Client: My target is an ATP-binding protein, or possibly one domain of it: MKPLTLELLVVPKAVPEVRRAVREHLGGPCPEVQLCVSELLANVINHLGEGTPVTVRLTRTDGGRTRLEVSDPDAYSWLIQRRPGPDDETGRGLLLLDAVALDWGVEQGPGGKTVWCECAL

My starting design is a 67-residue minibinder: MIYPYTFGGFEFEVEADKELTVEEFAELMKKKYDDEVKNFPKMMKFFADKDDWVEFMVNLYIVAQRQ

Modelled complex:
């Protein structure tokens, strides 16, 4: 599989378009990747708002896994973790990744953050 | 069995009956689509149409079966 990179301003209607582009790129059934891409994009909309610039990247790892990355310009939301009480962002935005992905994580850089997951596909 | 799921900040449950084929589950979801649009309009904005939402639900069902 060749790498795929998509750059977009994320809105709800873009999510099915990205799902279609990912499925076409993978060339077959990809249930886990489809669920993960939907969750990651919805997470950006819910935390940062519609119109947030994102980069979606799809690659094949050396171990034969599909790696999905969604990058946004927000470097700070990851640093607000483990807060007690009604944290709107904690414990609900990424629970689907725990159920679906083989592994996932967050990496920060100077221009924002990347949330990534790996699926067996 | 009932499996709790979240998507886009919405919490819902998927009842996975071991007797349903993927095709039978898809047909059940087609019948539920109008109620989901009525009950969860913000969530349903993430789906282009009935077929797109049904495919998402089928993907949830397939992954749940792999437990």
């Amino acid at each position: 599989m060749k790498p795929l990179t998509l750059e977009l301003l994320v809105v709800p209607k873009a999510v099915p378009e990205v799902r279609r582009a990912v499925r076409e790129h993978l060339g077959g059934p990809c249930p886990e990747v489809q669920l993960c891409v939907s969750e990651l994009l919805a997470n950006v909309i819910n935390h940062l708002g519609e119109g947030t610039p994102v980069t979606v990247r799809l690659t094949r790892t050396d171990g034969g896994r599909t790696r999905l990355e969604v990058s946004d310009p927000d470097a700070y939301s990851w640093l607000i973790q483990r807060r007690p009480g009604p944290d709107d962002e904690t414990g609900r935005g990424l629970l689907l990744l725990d159920a679906v992905a083989l592994d996932w994580g967050v990496e920060q850089g100077p221009g924002g953050k990347t949330v990534w997951c790996e699926c067996a596909l | 069995m009932i499996y709790p799921y979240t998507f886009g900040g919405f919490e819902f449950e998927v009842e996975a009956d071991k007797e349903l084929t993927v095709e039978e589950f898809a047909e059940l979801m087609k019948k539920k689509y109008d109620d989901e649009v009525k009950n969860f309009p913000k969530m349903m904005k993430f789906f282009a149409d009935k077929d797109d939402w049904v495919e998402f639900m089928v993907n949830l069902y397939i992954v749940a079966q792999r437990q």

How does it sit?

Consultant: Every structure and binding outcome here is computed, and none is measured. The binder lies against a helical face of the target. Its first strand places Tyr5 on target Leu96, Thr6 on Leu95, and Phe7 on Ser38, Glu39 and Ala42. The backbone of binder Gly8 hydrogen-bonds to target Glu39 and Asn46.

From the binder's second helix, Phe46 nestles against target Pro12, Val15, Ala42 and Ile45, while the following loop meets target Pro16 and Arg19. The third helix covers target Pro31 and Leu35, and its Asp52, Glu55 and Arg66 form salt bridges with target Arg19, Arg23 and Glu32, respectively.

Client: With that as the working design, what does p.Asp52Tyr do?

Consultant: It is predicted to be severely damaging. A bulky neutral ring replaces the carboxylate paired with target Arg19. Losing that pairing is a plausible cause, but the variant cannot be placed reliably, so its contacts are unknown.

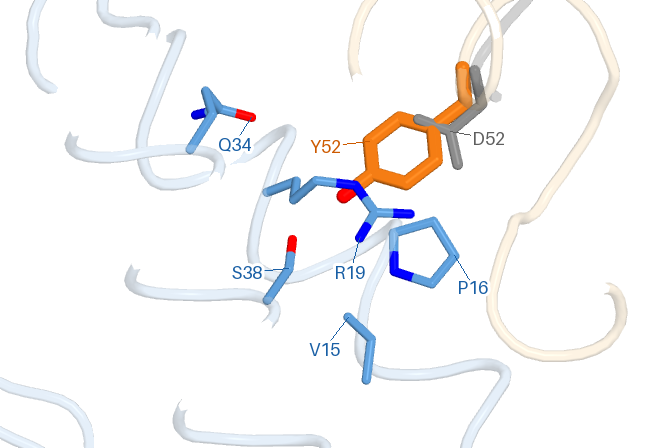
Binder p.Asp52Tyr overlaid on the earlier pose near target Arg19, with the old side chain gray, the new one orange and target residues blue. Here and below, any dashes link polar atoms that lie close in one sampled model; the text counts only contacts that most of the models share.

Client: And p.Phe56Ile, in the same helix?

Consultant: It is a far poorer predicted binder. Phenylalanine rests on target Leu35, whereas isoleucine meets Arg19. Binder Val63 gains target Val100, but binder Phe7 loses target Glu39 and Ala42, and binder Phe47 leaves Arg19. A shorter, beta-branched side chain may fill this space badly.

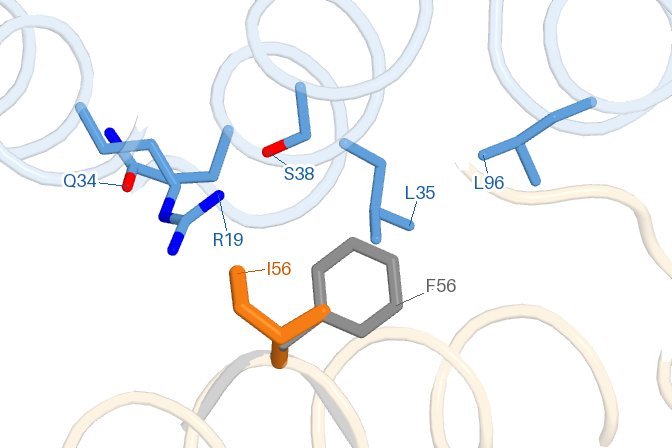
Binder p.Phe56Ile beside target Arg19 and Leu35.

Client: What about p.Ala48Gly in the loop?

Consultant: It underperforms in silico. Without its methyl group, the residue hardly reaches target Pro16. Binder Asp52 picks up contacts, including a salt bridge to target Arg20, but binder Phe46 and Phe47 let go of target Arg19. Glycine may leave the loop too loose.

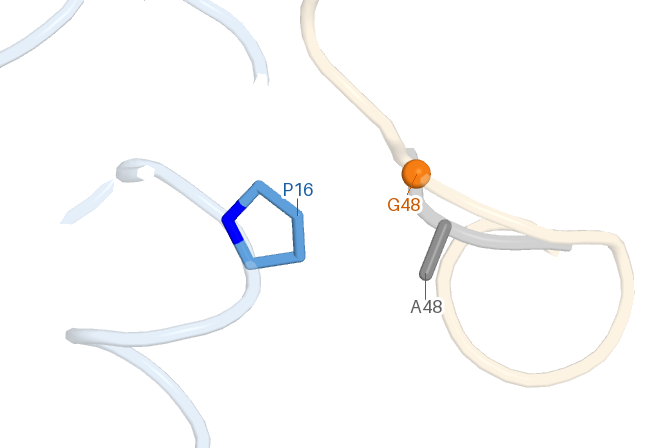
Binder p.Ala48Gly next to target Pro16.

Client: How does p.Gly9Pro/p.Phe47Tyr/p.Arg66Met fare?

Consultant: It is predicted to be tolerated, with no gain. The pose shifts: binder Pro9 meets target Arg92, Leu95 and Leu96, and binder Phe7 moves to target Leu96, Ala99 and Val100. Meanwhile, Tyr47 gives up target Arg19, and Met66 cannot keep the salt bridge to target Glu32. Gains and losses may cancel.

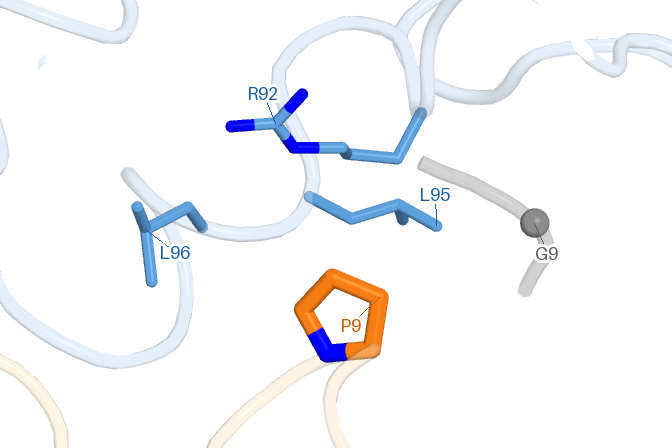
Binder p.Gly9Pro near target Arg92, Leu95 and Leu96, with the old binder overlaid on the new pose.

Client: And p.Ala48Glu?

Consultant: It performs about the same in silico. Glutamate keeps the contact with target Pro16 and adds a salt bridge to target Arg20. That pairing may only repay the cost of drawing the charges away from water.

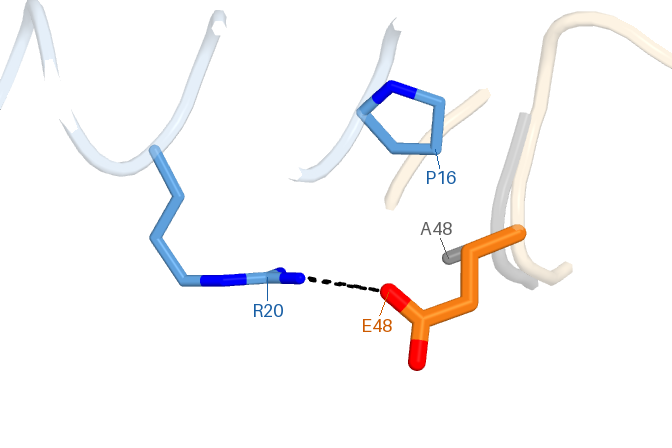
Binder p.Ala48Glu with target Pro16 and Arg20.

Client: What comes of p.Thr6Ala/p.Gly8Ala/p.Phe56Met?

Consultant: Predicted binding is essentially unchanged. Binder Ala6 loses threonine's contact with target Leu95, Ala8 keeps the backbone hydrogen bonds, and Met56 spans target Arg19, Gln34 and Leu35. Binder Phe7 slips off target Glu39 and Ala42. The individual effects cannot be separated from this variant alone.

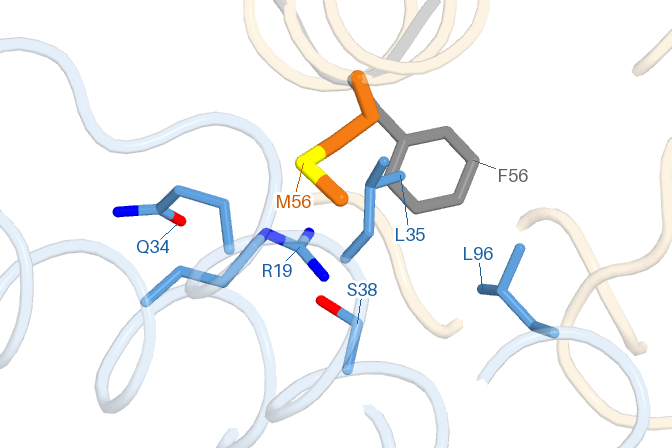
Binder p.Phe56Met among target Arg19, Gln34 and Leu35.

Client: What about p.Phe46Leu?

Consultant: The substitution is predicted to be tolerated. Leucine retains target Pro12 and the backbone hydrogen bond with Arg19, but no longer reaches Val15, Ala42 or Ile45. A smaller hydrophobic side chain seems sufficient, though the contacts do not explain why the loss costs so little.

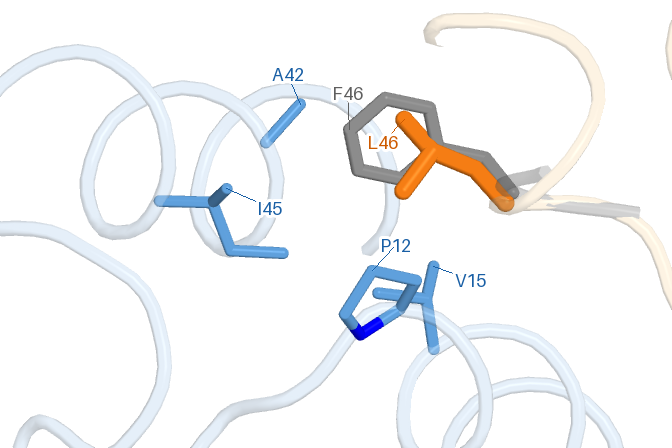
Binder p.Phe46Leu facing target Pro12, Val15, Ala42 and Ile45.

Client: And p.Phe56Met alone?

Consultant: It matches the working design in silico. Methionine holds target Leu35 and adds Arg19 and Gln34, while binder Phe7 loses target Glu39. Phenylalanine and methionine both reach Leu35 and isoleucine does not, suggesting that reach matters more than aromaticity.

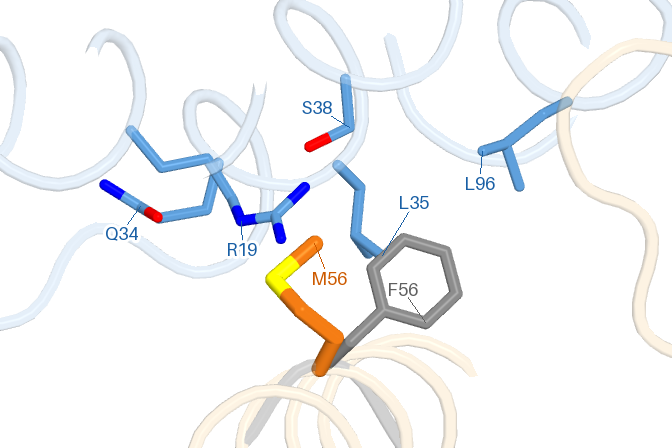
Binder p.Phe56Met with target Arg19, Gln34, Leu35 and Ser38.

Client: And p.Gly8Ala alone?

Consultant: It is predicted to be advantageous, and becomes the working design. The backbone hydrogen bonds to target Glu39 and Asn46 persist, so the contacts offer no explanation. Alanine may restrain the loop in a suitable shape, a benefit that its companion substitutions perhaps masked earlier.

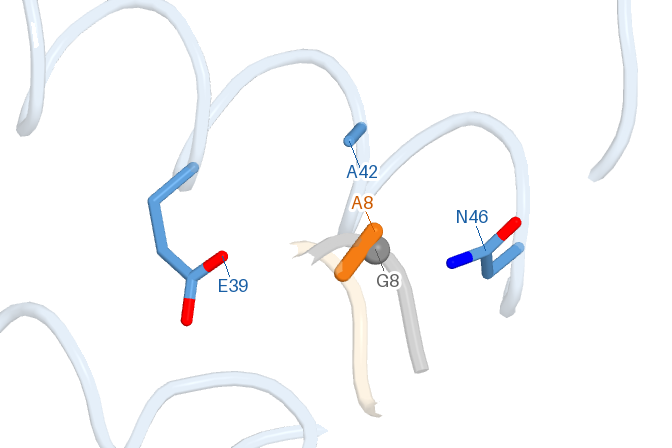
Binder p.Gly8Ala near target Glu39, Ala42 and Asn46.

Client: What does p.Lys42Asp do on that background?

Consultant: It is predicted to be neutral, and is not kept. Neither side chain at this second-helix position touches the target steadily, which may be why reversing the charge matters little. Elsewhere, binder Ile62 makes contact with target Pro31.

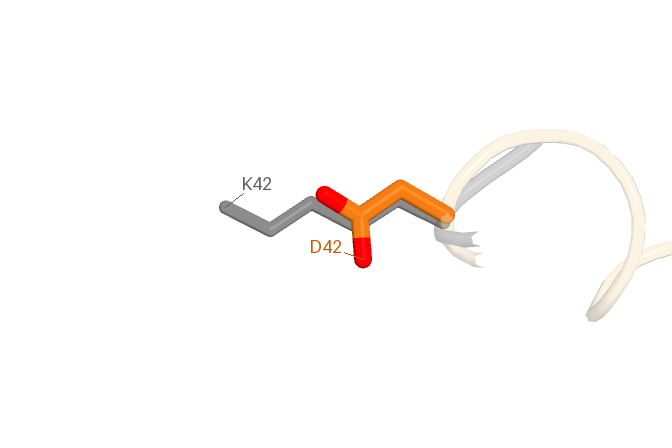
Binder p.Lys42Asp, with no target residue close enough to draw.

Client: How about p.Trp53Phe?

Consultant: This variant is a better predicted binder, and is carried forward. Neither ring has a steady target contact, yet binder Thr6, Phe7 and Phe56 gain contacts with target Leu95, Leu96 and Arg19, respectively. A smaller ring in the third helix may let the binder settle more closely.

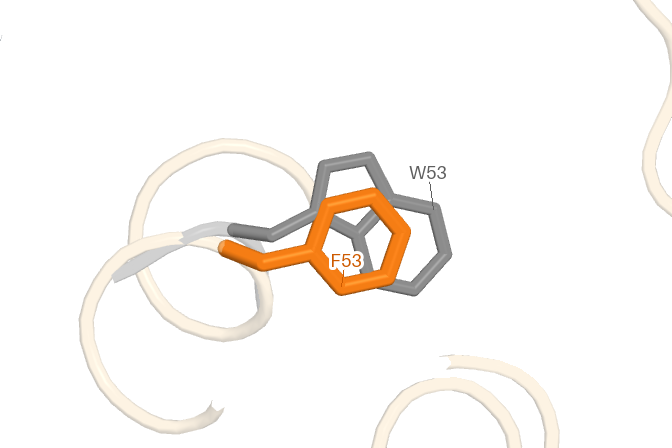
Binder p.Trp53Phe, with no target residue in drawing range.

Client: And p.Glu11Arg/p.Phe47Arg/p.Arg66Met?

Consultant: The combination is predicted to destabilize the complex greatly, and no dependable pose emerges. In the working design, Glu11 grazes target Leu95, Phe47 lies on target Arg19, and Arg66 pairs with target Glu32. Putting arginine beside Arg19 could cause repulsion, but no single substitution can be blamed.

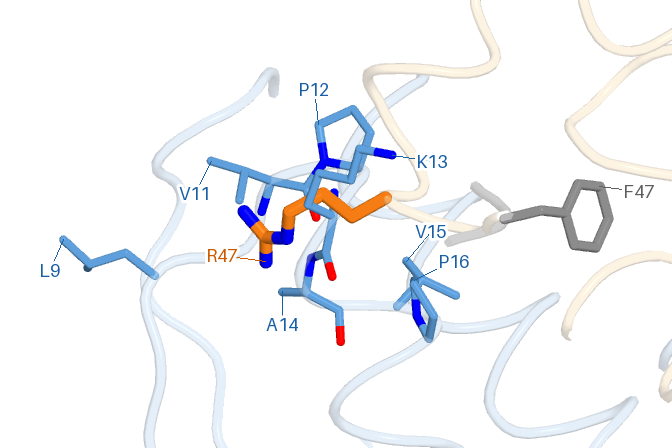
Binder p.Phe47Arg overlaid on the earlier pose near target Pro12, Lys13 and Pro16.

Client: What about p.Met1Pro/p.Val22Leu/p.Lys42Asp?

Consultant: It outperforms the working design in silico, and all three substitutions are kept. They lie in the first strand, first helix and second helix, without steady target contact before or after, so any benefit is presumably indirect. Since p.Lys42Asp alone is neutral on an earlier background, the other two or the combination may be responsible.

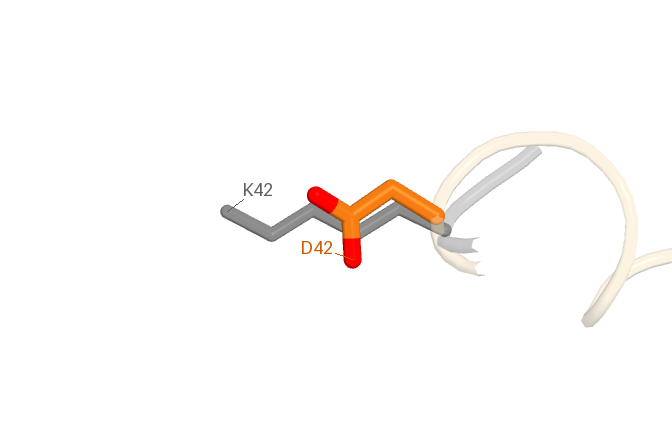
Binder p.Lys42Asp, without any target residue near enough to show.

Client: How does p.Phe46Tyr/p.Asn59Glu/p.Arg66Leu compare?

Consultant: It is a poorer predicted binder. Binder Tyr46 adds target Ile45, and Glu59 adds target Gln34 and a salt bridge to Arg23. However, binder Leu66 forfeits the bridge to target Glu32, and Phe7 loses target Glu39 and Ala42. The new contacts apparently fail to compensate.

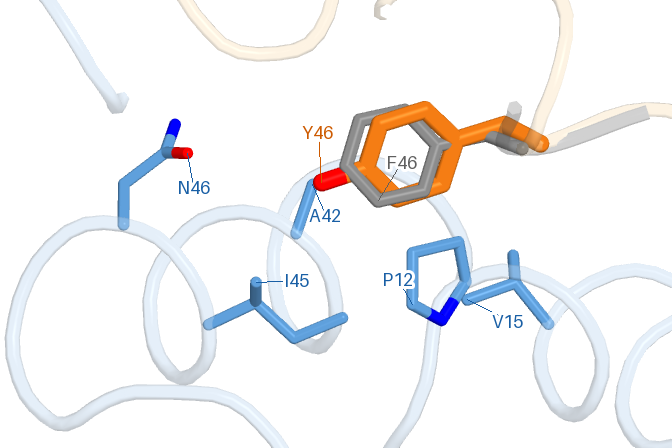
Binder p.Phe46Tyr against target Pro12, Val15, Ala42 and Ile45.

Client: And p.Asp52Met?

Consultant: It is predicted to be damaging. Methionine lies against target Pro16 and Arg20 and has a backbone hydrogen bond with Arg19, but no salt bridge. Binder Glu55 takes over that pairing, while binder Phe46 and Phe47 lose their hold on Arg19. Together with the tyrosine result, this suggests that aspartate organizes the area around that arginine.

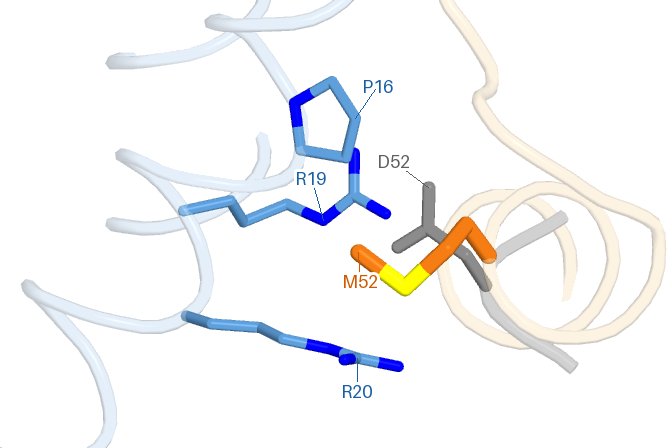
Binder p.Asp52Met beside target Pro16, Arg19 and Arg20.

Client: What does p.Ala48Glu do in the present working design?

Consultant: Again it is predicted to be tolerated without benefit, so alanine stays. Glutamate still touches target Pro16 and pairs with Arg20. Given the glycine result, having a side chain on Pro16 seems more useful than the extra charge.

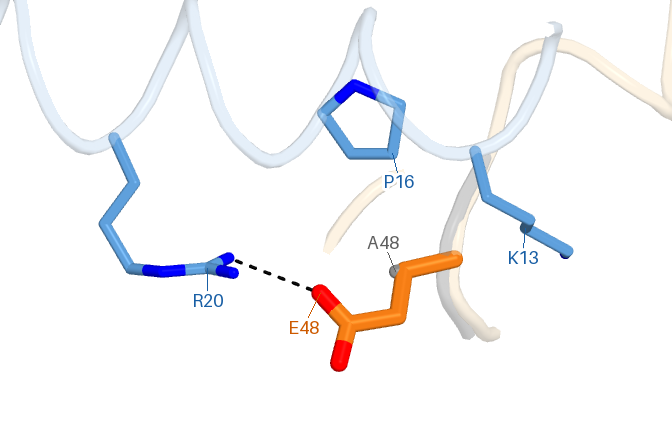
Binder p.Ala48Glu near target Lys13, Pro16 and Arg20.

Client: What about p.Phe7Tyr/p.Lys45Asp/p.Val63Thr?

Consultant: It underperforms badly in silico. Binder Tyr7 keeps target Ser38, Glu39 and Ala42 but loses Leu96. Binder Asp45 scarcely reaches target Pro12, where lysine rests, and Thr63 loses target Pro31 and Val100. Added polarity may suit these nonpolar patches poorly, although each substitution's share is unknown.

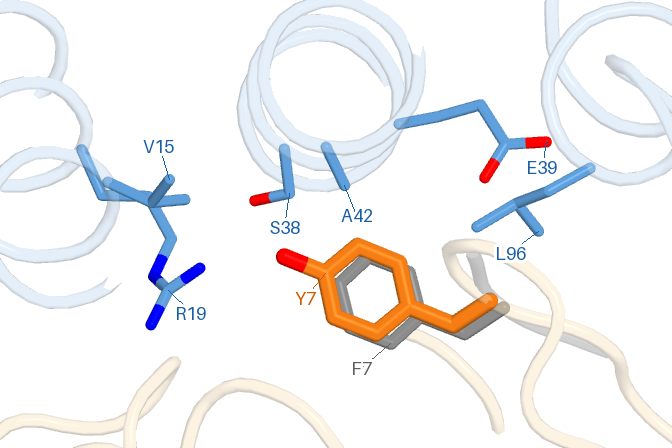
Binder p.Phe7Tyr among target Ser38, Glu39, Ala42 and Leu96.

Client: And p.Thr6His/p.Phe47Tyr/p.Arg66His?

Consultant: This set is predicted to destabilize the complex strongly. Binder His6 keeps target Leu95 but loses Leu96, Tyr47 only brushes target Arg19, and His66 abandons the salt bridge to target Glu32. Binder Val63 also leaves target Val100. Tyr47 appears in a tolerated variant too, so the damage may reflect losses accumulating without new contacts to offset them.

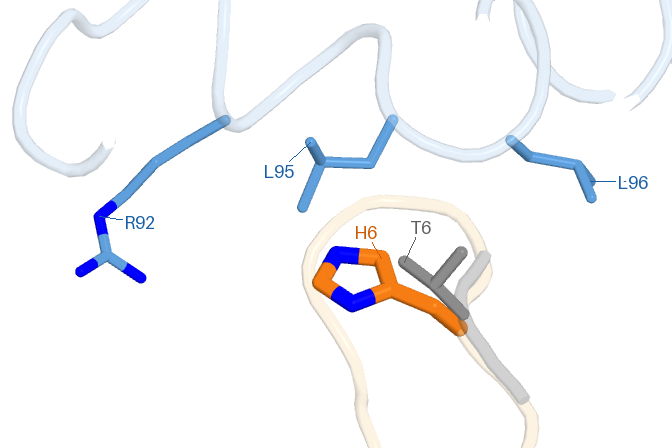
Binder p.Thr6His beside target Arg92, Leu95 and Leu96.

Client: Which design comes out best overall?

Consultant: The one carrying p.Met1Pro/p.Gly8Ala/p.Val22Leu/p.Lys42Asp/p.Trp53Phe is a far better predicted binder than the start, with a confidently modelled interface. Its sequence is: PIYPYTFAGFEFEVEADKELTLEEFAELMKKKYDDEVKNFPDMMKFFADKDDFVEFMVNLYIVAQRQ

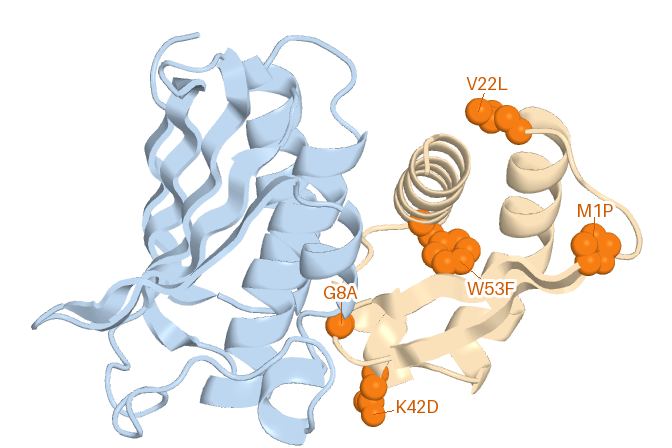
The final complex, with the target pale blue, the binder pale orange and side chains that differ from the start as orange spheres.

Client: So what does this target want from a binder?

Consultant: The predictions favor nonpolar packing flanked by complementary charges. That means aspartate at binder position 52 for target Arg19, and phenylalanine or methionine at 56 to reach target Leu35. Binder position 46 accepts phenylalanine or leucine against target Pro12, and 48 accepts alanine or glutamate against target Pro16. At 8, alanine is preferred to glycine, with its backbone bonded to target Glu39 and Asn46.

The best design also keeps binder Thr6 and Phe7 on target Leu96, Phe47 on Arg19, Val63 on Pro31 and Val100, and Arg66 paired with Glu32, though evidence for these comes only from combined substitutions.

The predictions argue against removing the charge at binder position 52, isoleucine at 56, glycine at 48, and making several packing residues more polar at once. Extra salt bridges bring no evident reward. The predicted gains come from preserving the contacting side chains while adjusting the loop and scaffold that support them.